The target is a CMP/dCMP-type deaminase domain-containing protein from Meloidogyne, and the binder is an antibody Fv, with residues counted straight along each chain as shown.

Target sequence: MTSDLLFINESFRLAQKAYDLQEVPVGCVFVFDGLIIGRGHNEVNKTKNPTRHAEFVAIDQANDWCCENGKDFQEVMEQTTVYVSLEPCIMCSSALYQLKIKRLLFGAKNLRFGGI

Starting binder, heavy chain (H:) and light chain (L:): VH: EVQLQQSGPELVQPGASVKISCKTSGYSLTSNGLHWVKQSHGKSLEWIGGIFPELDLISYKQSFKDKATLTVDKSSSTAYMELNSLTSEDSAVYYCATWNRDYWGQGTLVTVSA VL: DILLTQSPAILSVSPGERVSFSCRASQSVTDFLHWFQQRINGSPRLLIEYATNLKSGIPSRFSGSGSGTDFTLTINSVESEDIADYYCQQSRRLPLTFGSGTKLEIK

Computed backbone of the complex, before any changes:
Amino acid sequence: MTSDLLFINESFRLAQKAYDLQEVPVGCVFVFDGLIIGRGHNEVNKTKNPTRHAEFVAIDQANDWCCENGKDFQEVMEQTTVYVSLEPCIMCSSALYQLKIKRLLFGAKNLRFGGI
Amino acid sequence: EVQLQQSGPELVQPGASVKISCKTSGYSLTSNGLHWVKQSHGKSLEWIGGIFPELDLISYKQSFKDKATLTVDKSSSTAYMELNSLTSEDSAVYYCATWNRDYWGQGTLVTVSA
Amino acid sequence: DILLTQSPAILSVSPGERVSFSCRASQSVTDFLHWFQQRINGSPRLLIEYATNLKSGIPSRFSGSGSGTDFTLTINSVESEDIADYYCQQSRRLPLTFGSGTKLEIK
Repeated sequence: MTSDLLFINESFRLAQKAYDLQEVPVGCVFVFDGLIIGRGHNEVNKTKNPTRHAEFVAIDQANDWCCENGKDFQEVMEQTTVYVSLEPCIMCSSALYQLKIKRLLFGAKNLRFGGI
Repeated sequence: EVQLQQSGPELVQPGASVKISCKTSGYSLTSNGLHWVKQSHGKSLEWIGGIFPELDLISYKQSFKDKATLTVDKSSSTAYMELNSLTSEDSAVYYCATWNRDYWGQGTLVTVSA
Repeated sequence: DILLTQSPAILSVSPGERVSFSCRASQSVTDFLHWFQQRINGSPRLLIEYATNLKSGIPSRFSGSGSGTDFTLTINSVESEDIADYYCQQSRRLPLTFGSGTKLEIK
């Protein structure tokens, strides 16, 4: 899994960016066919929307990427690996499960809100 | 704040091995990755590989897979790169750097003399 | 491997002039392109990340532009402390790769 190194570290870079913006330090990337098709960090405080976790921000970008590239979103998700700096919460874990993503890699356990 | 302190210069003979250290402070090797980069005199930078210790992830550029070995000692917050079977082409300055590219070690000069 | 081609190899300018450094990728790196400065006997120093984002502590005379395959680093008024080699680096795919560099000289 030579590319896992690149992508897990990008999720941590995004987490640092969230921290610098006074958000919970969570970052997430969606990778399809070796390409980052979605990335996000936590935006709950910025948007005042409790559903704007890094994972949902990245999902929105991946959906936009699929539209822009003429790809079927569900088919792409089934071939997508998700990297996240912290174990997804229950809400995010359920979303990833329903999307039938290929694989999930996370950097740390989420002791308070983990869904894994 | 973040500092990467590398071990000192090495003068070695062909065929030997060398192990370069990179001690980090203000940067946790438990939850962060590190890269190693080679720079031959008068030449560009060449990525050797990187390590993310928390997940036991290591990646090498193909040309370095049999040349370099990356390890980390989390208890001392020190990363290591071992170069084996040295030749004159391995003479270079070697850098460690943080994944976010913000911090670099001072470099370690390795000179392989015939 | 993604090849980064920097041109020219040497830029020779007078103090106060505007200078631009070019970096071209062999395939799209989107915005995953970063610029470094390396002074003589120094370590690389990150100037610009993700094509356009000036790092904290870097003088505002530096800026970056471009996306995809064509990228530019600009110094809008060169100072003597800017004498250095400048490298681009991509982080879109492993292995990470660097350009061959552009040396900035002051006449």

The structures and binding effects described here are all computed, not measured, and only experiments could confirm them.

### Round 1: H:F52L

H:F52 sits in CDR-H2, where its aromatic ring rested against the target's I8, N9 and F12. The edit swapped that ring for leucine, which is smaller but still apolar.

My guess is that H:F52L strengthens binding, by a plain margin in the predictions, so it became the best design so far. In the model, H:L52 kept its contact with the target's F12 and picked up L5, while giving up I8 and N9. Nearby, H:E54 now lay against the target's A108. Perhaps a less bulky apolar side chain simply suits this greasy patch better.

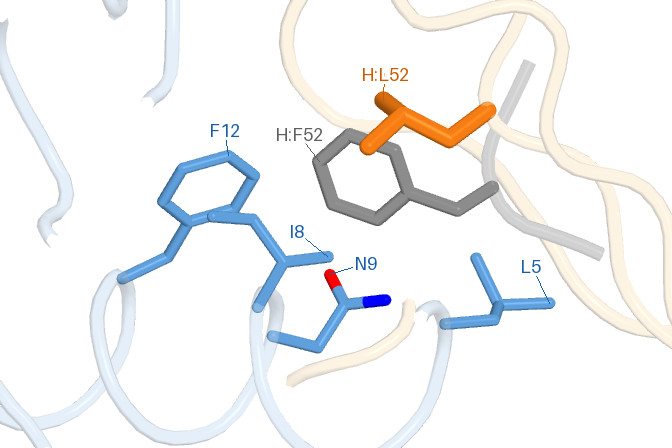
H:F52L in close-up, with the old side chain in gray, the new one in orange and the target's L5, I8, N9 and F12 in blue. Each close-up shows one of several predicted models, with close polar atoms joined by dashes; some don't hold up in repeat predictions, and the text doesn't count them.

### Round 2: H:G50M + H:I51W + H:D102W

Three heavy-chain positions changed at once. H:G50 and H:I51, in CDR-H2, each only grazed the target's L5. H:D102, in CDR-H3, had no lasting contact with the target. All three received much larger side chains, two of them tryptophans.

For the H:G50M + H:I51W + H:D102W variant, the predicted binding affinity declines sharply, and the edits were dropped. The model found no placement of this binder that could be trusted, so there are no new contacts to read. Added bulk at the edge of the interface may have been hard to accommodate, but the round can't say which edit did the harm.

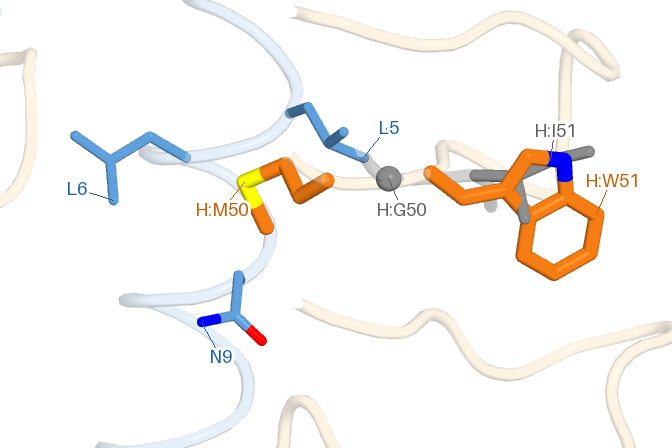
H:G50M and H:I51W in close-up, with the target's L5, L6 and N9.

### Round 3: H:L57F

H:L57, also in CDR-H2, packed against the target's D4 and L5. Phenylalanine keeps the position apolar but puts a larger, flat ring there.

Summary for H:L57F: a large predicted setback, and H:L57 stayed. The modelled complex was too uncertain to show where the new ring would go. Since both residues are apolar, the likelier problem is phenylalanine's size or shape.

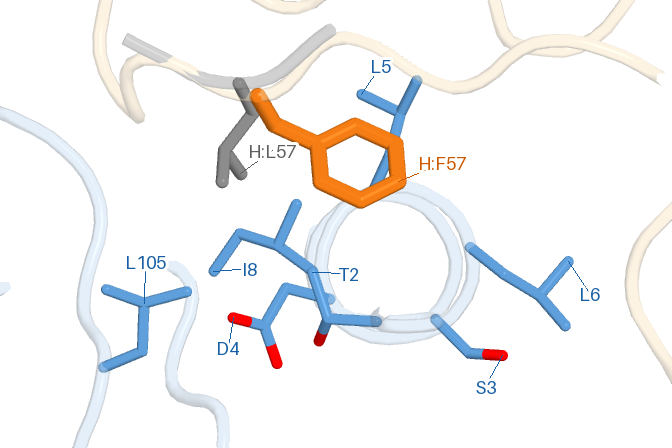
H:L57F laid onto the earlier design's pose, with the target's T2, S3, D4, L5, L6, I8 and L105.

### Round 4: H:L57R

The same leucine was edited again, this time to arginine, which is long and positively charged. The contacts at stake were again those with the target's D4 and L5.

Following H:L57R, this binder is predicted to bind the target far less tightly, so the best design so far was unchanged. The model moved the binder to a different pose, in which H:R57 formed a salt bridge with the target's D33. Opposite charges explain that pairing, but it came with the loss of the original arrangement. One new salt bridge evidently didn't make up for that in the prediction.

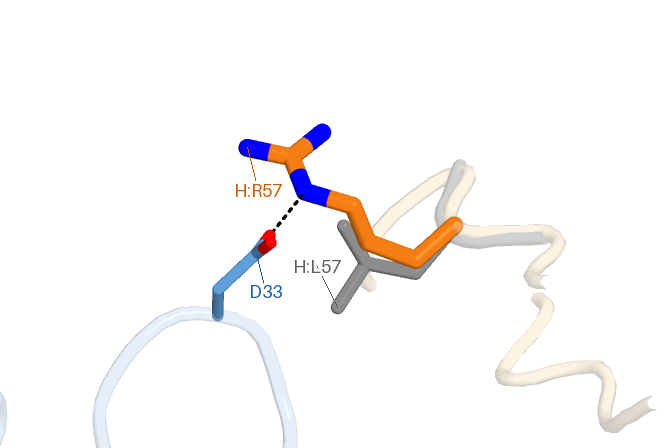
H:L57R in its new pose, with the old binder laid over it and the target's D33 shown.

### Round 5: L:R93L

L:R93 is in CDR-L3, at the fringe of the interface, with only glancing contact with the target's L6, D33 and G34. Leucine removes its positive charge and shortens the side chain.

My guess is that L:R93L leaves binding unchanged, or very nearly so. With no predicted gain, it wasn't carried forward. L:L93 still brushed the target's L6 and G34 but no longer reached D33. The arginine's charge was probably contributing little here, even with an acidic residue nearby.

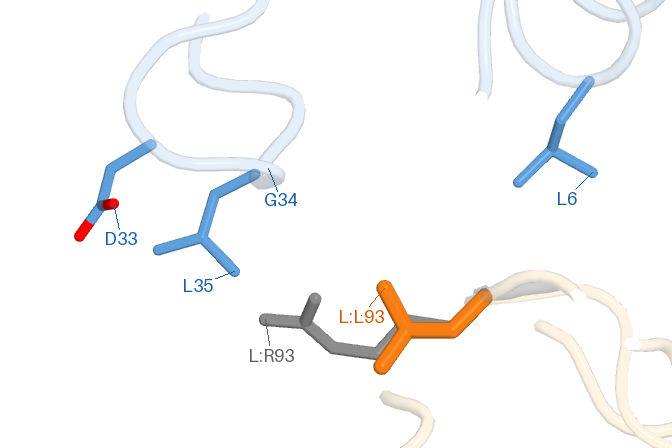
L:R93L in close-up, with the target's L6, D33, G34 and L35.

### Round 6: H:S59M + H:W99F + L:R92A

This round touched three working contacts. H:S59, in CDR-H2, packed against the target's L5. H:W99, in CDR-H3, covered L5 and N9. L:R92, in CDR-L3, lay along L35 and hydrogen-bonded to the backbone of G34. The edits brought in a longer apolar side chain, a smaller aromatic ring and a bare methyl group.

For the H:S59M + H:W99F + L:R92A variant, the binding affinity is expected to fall a long way, and none of the edits was kept. No reliable arrangement emerged from the model. Three contact residues changed together, so the loss can't be pinned on any one of them.

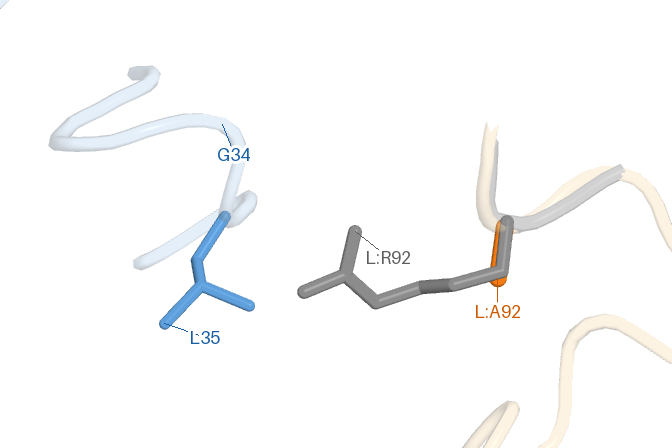
L:R92A laid onto the earlier design's pose, with the target's G34 and L35.

### Round 7: H:L55A

H:L55, near the tip of CDR-H2, rested on the target's I8 and L105, both apolar. Alanine is apolar too, but has much less side chain to offer.

Summary for H:L55A: a severe setback by prediction, and the leucine remained. The model lost its confidence in how the two partners fit together. The simplest inference is that alanine is too small to replace leucine's contact with those two residues.

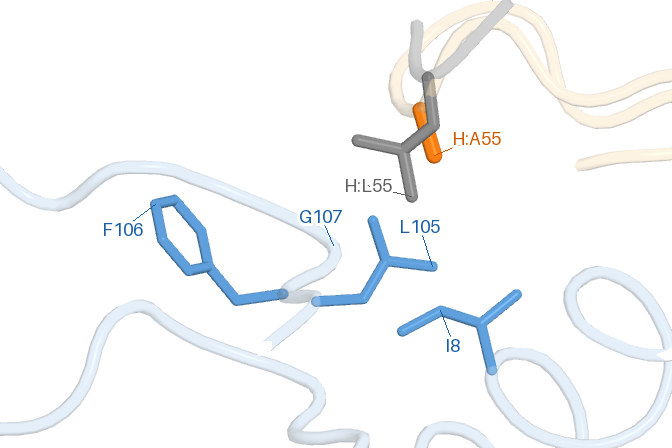
H:L55A in close-up, with the target's I8, L105, F106 and G107.

### Round 8: L:F32Y

L:F32, in CDR-L1, lay against the target's E10, I36 and R39, a mix of charged and apolar neighbors. Tyrosine keeps the aromatic ring and adds a hydroxyl group.

Following L:F32Y, this binder is predicted to bind the target more tightly, by a plain margin, and it became the best design so far. L:Y32 still packed on E10 and R39 and now hydrogen-bonded to both, though its contact with I36 faded. There was a price nearby: L:D31 lost its salt bridge with R39, and L:Y50 lost its hydrogen bond to E10. The added hydroxyl probably suits these charged neighbors well enough to outweigh that.

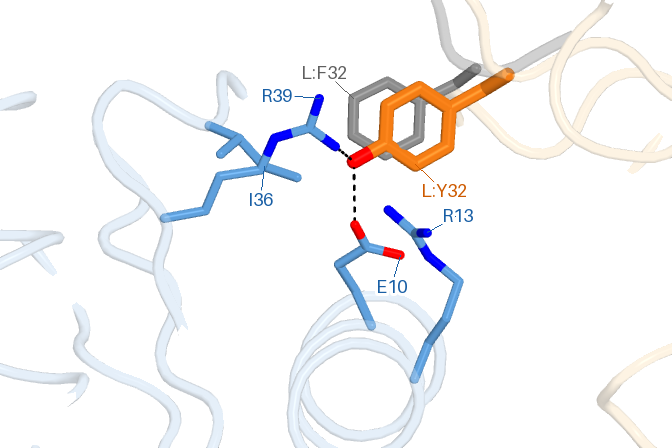
L:F32Y in close-up, with the target's E10, R13, I36 and R39.

### Round 9: L:Y50F

L:Y50, in CDR-L2, packed against the target's R13 and hydrogen-bonded to it. Phenylalanine keeps the ring and removes the hydroxyl, making this a fairly clean test of that one group.

My guess is that L:Y50F leaves binding about where it was, so the tyrosine stayed in the best design so far. L:F50 still packed on R13, without the hydrogen bond. The ring may matter more than the hydroxyl at this spot.

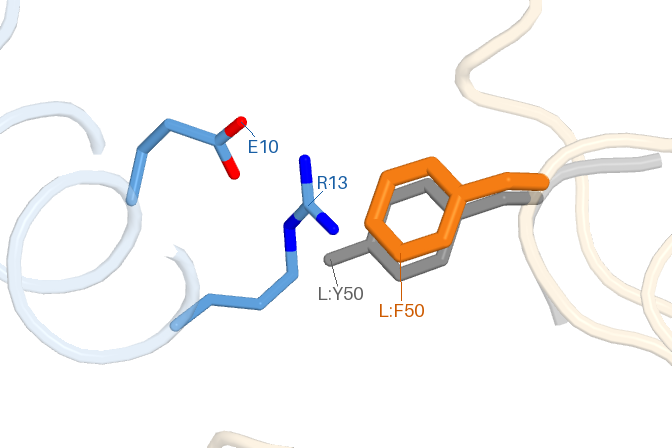
L:Y50F in close-up, with the target's E10 and R13.

### Round 10: H:L55Y + H:L57T + L:R92F

Here two CDR-H2 leucines changed along with an arginine in CDR-L3. H:L55 was packing on the target's I8 and G107, and H:L57 on D4 and L5. L:R92 still lay along L35, with its hydrogen bond to the backbone of G34.

For the H:L55Y + H:L57T + L:R92F variant, the predicted binding affinity drops steeply, and the edits were discarded. The model offered no dependable view of the new side chains. Both leucines had already proved sensitive when edited alone, which makes them reasonable suspects, but this round doesn't separate them from L:R92F.

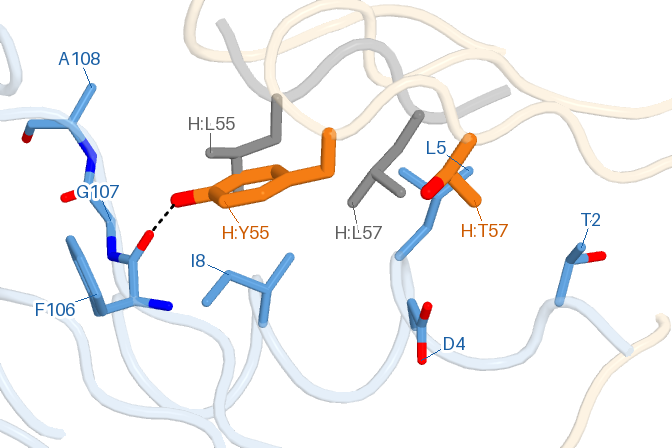
H:L55Y and H:L57T in close-up, with the target's T2, D4, L5, I8, F106, G107 and A108.

### Round 11: H:G26R + L:R92V + L:L94F

H:G26, in CDR-H1, had no lasting contact with the target. L:R92 had its usual contacts with G34 and L35. L:L94, also in CDR-L3, packed on the target's L6. The edits put a charged side chain at the first position, a small apolar one at the second and an aromatic ring at the third.

Summary for H:G26R + L:R92V + L:L94F: a plain improvement, as predicted, and all three edits joined the best design so far. L:F94 spread across the target's T2, S3, L5 and L6. L:V92 gave up the arginine's contacts and only skimmed L6 and F7, while H:R26 still touched nothing steadily. Elsewhere, L:D31 regained its salt bridge with R39 and L:Y32 its packing on I36. The broader aromatic contact is an appealing explanation, but the edits weren't tested apart.

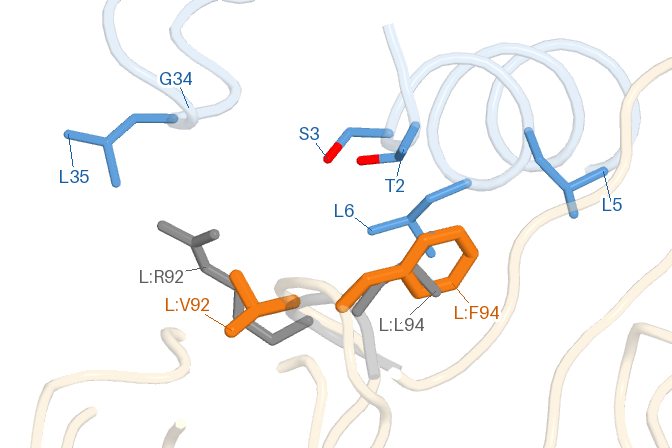
L:L94F and L:R92V in close-up, with the target's T2, S3, L5, L6, G34 and L35.

### Round 12: L:F94Y

The new phenylalanine, with its contacts to the target's T2, S3, L5 and L6, was edited next. Tyrosine has the same ring with a hydroxyl added, the same change made earlier at L:32.

Following L:F94Y, this binder is predicted to bind the target less tightly, a plain step back, so L:F94 stayed. L:Y94 kept L5 and L6 and gained a hydrogen bond to the backbone of L6, but lost T2 and S3. H:W99 also shifted, from L5 towards F12 and R13. A polar group may simply be less welcome in this largely apolar spot.

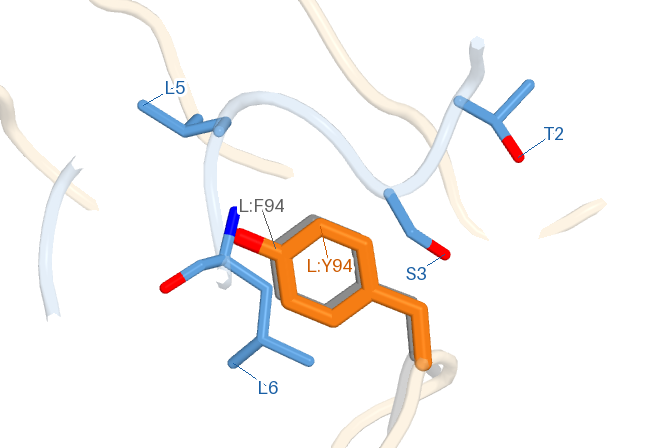
L:F94Y in close-up, with the target's T2, S3, L5 and L6.

### Round 13: L:N53S

L:N53 is in CDR-L2 but had no steady contact with the target. Serine is smaller and also polar.

My guess is that L:N53S makes no real difference to binding, and the asparagine was kept. L:S53 didn't touch the target steadily either, which fits the flat prediction.

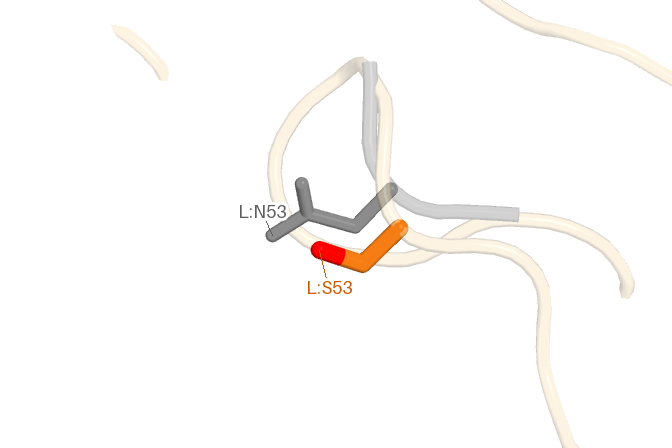
L:N53S in close-up, with no target residue near enough to be drawn.

### Round 14: H:G33R + H:S59R + L:Y50N

H:G33, in CDR-H1, just grazed the target's N9. H:S59 was now hydrogen-bonding to the backbone of T2, and L:Y50 was still packed on and hydrogen-bonded to R13. The edits added two long, positively charged side chains and replaced an aromatic ring with a small polar group.

For the H:G33R + H:S59R + L:Y50N variant, the binding affinity is predicted to decline heavily, and the best design so far stood. The modelled interface was too unsure to interpret. Bulk, charge and the missing ring are all possible causes, and nothing here tells them apart.

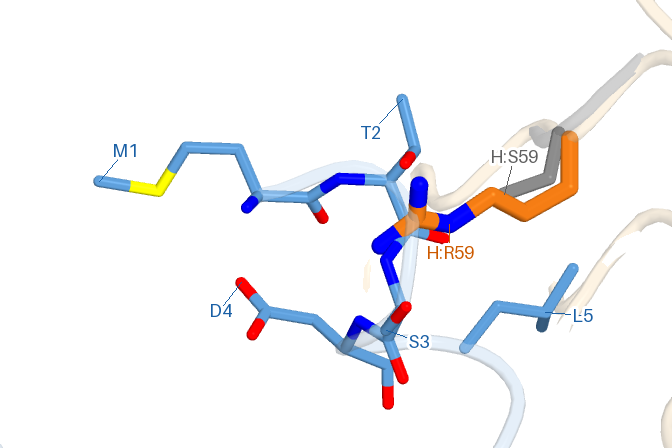
H:S59R laid onto the earlier design's pose, with the target's M1, T2, S3, D4 and L5.

### Round 15: H:L52I

The last round returned to the position edited first. H:L52 was packing on the target's L5 and F12. Isoleucine has the same atoms as leucine but branches closer to the backbone.

Summary for H:L52I: a large setback in the predictions, and the leucine stayed. H:I52 held on to L5 but lost F12, and H:E54 lost its hydrogen bond to the backbone of A108. With size and polarity matched, side-chain shape is the likeliest cause.

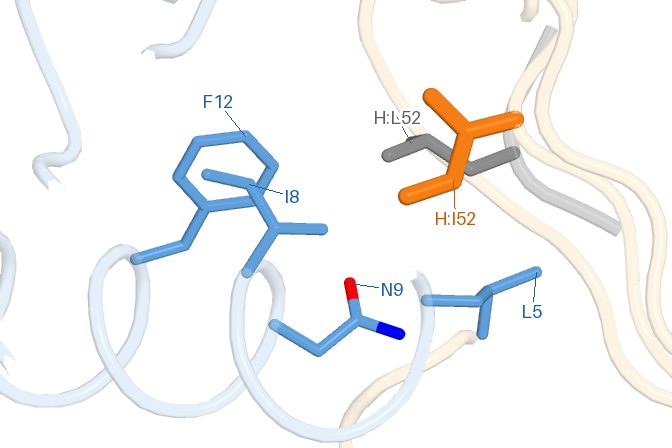
H:L52I in close-up, with the target's L5, I8, N9 and F12.

The best design overall was therefore the one from round 11, carrying H:F52L, L:F32Y, H:G26R, L:R92V and L:L94F. It is predicted to bind far better than the starting binder, though its modelled interface is only moderately certain.

Final binder: VH: EVQLQQSGPELVQPGASVKISCKTSRYSLTSNGLHWVKQSHGKSLEWIGGILPELDLISYKQSFKDKATLTVDKSSSTAYMELNSLTSEDSAVYYCATWNRDYWGQGTLVTVSA VL: DILLTQSPAILSVSPGERVSFSCRASQSVTDYLHWFQQRINGSPRLLIEYATNLKSGIPSRFSGSGSGTDFTLTINSVESEDIADYYCQQSVRFPLTFGSGTKLEIK

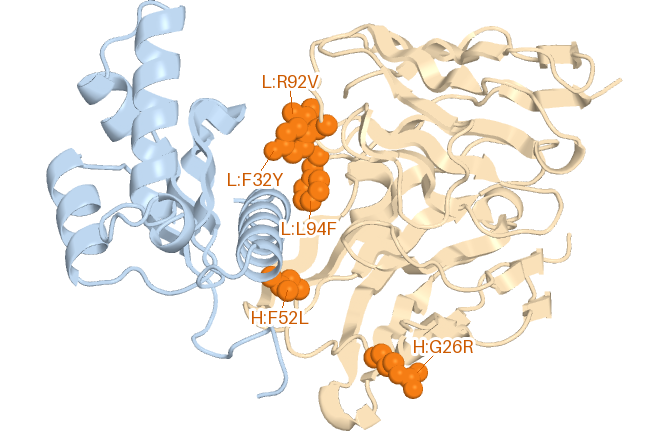
The whole final complex, with the target in pale blue, the binder in pale orange and the side chains that differ from the start as orange spheres.

### What this target wants from a binder

The predictions favor an apolar CDR-H2 against the target's L5, I8 and F12, and they are particular about its shape. Leucine did best at H:52, ahead of both phenylalanine and isoleucine. At H:55, alanine was far worse than leucine. At H:57, phenylalanine and arginine each failed alone, so neither a bigger ring nor a charge is favored there.

The light chain does best with aromatic rings, matched to their surroundings. Tyrosine is favored at L:32, beside the charged E10 and R39. Phenylalanine is favored over tyrosine at L:94, against L5 and L6. At L:50, a ring over R13 seems to be enough, with or without its hydroxyl.

H:W99 and H:S59 also make contacts worth keeping, but they were only edited in groups, so their own importance is unproven. The same doubt covers H:G26R and L:R92V, which came in alongside L:L94F. L:R93 and L:N53 tolerated the single edits tried and look like freer positions.

What to avoid, on these predictions, is trimming or reshaping the CDR-H2 leucines, or trading them for a new charge pair elsewhere. Crowding several large side chains into the heavy-chain loops at once also fared badly, though which of them did the damage remains open.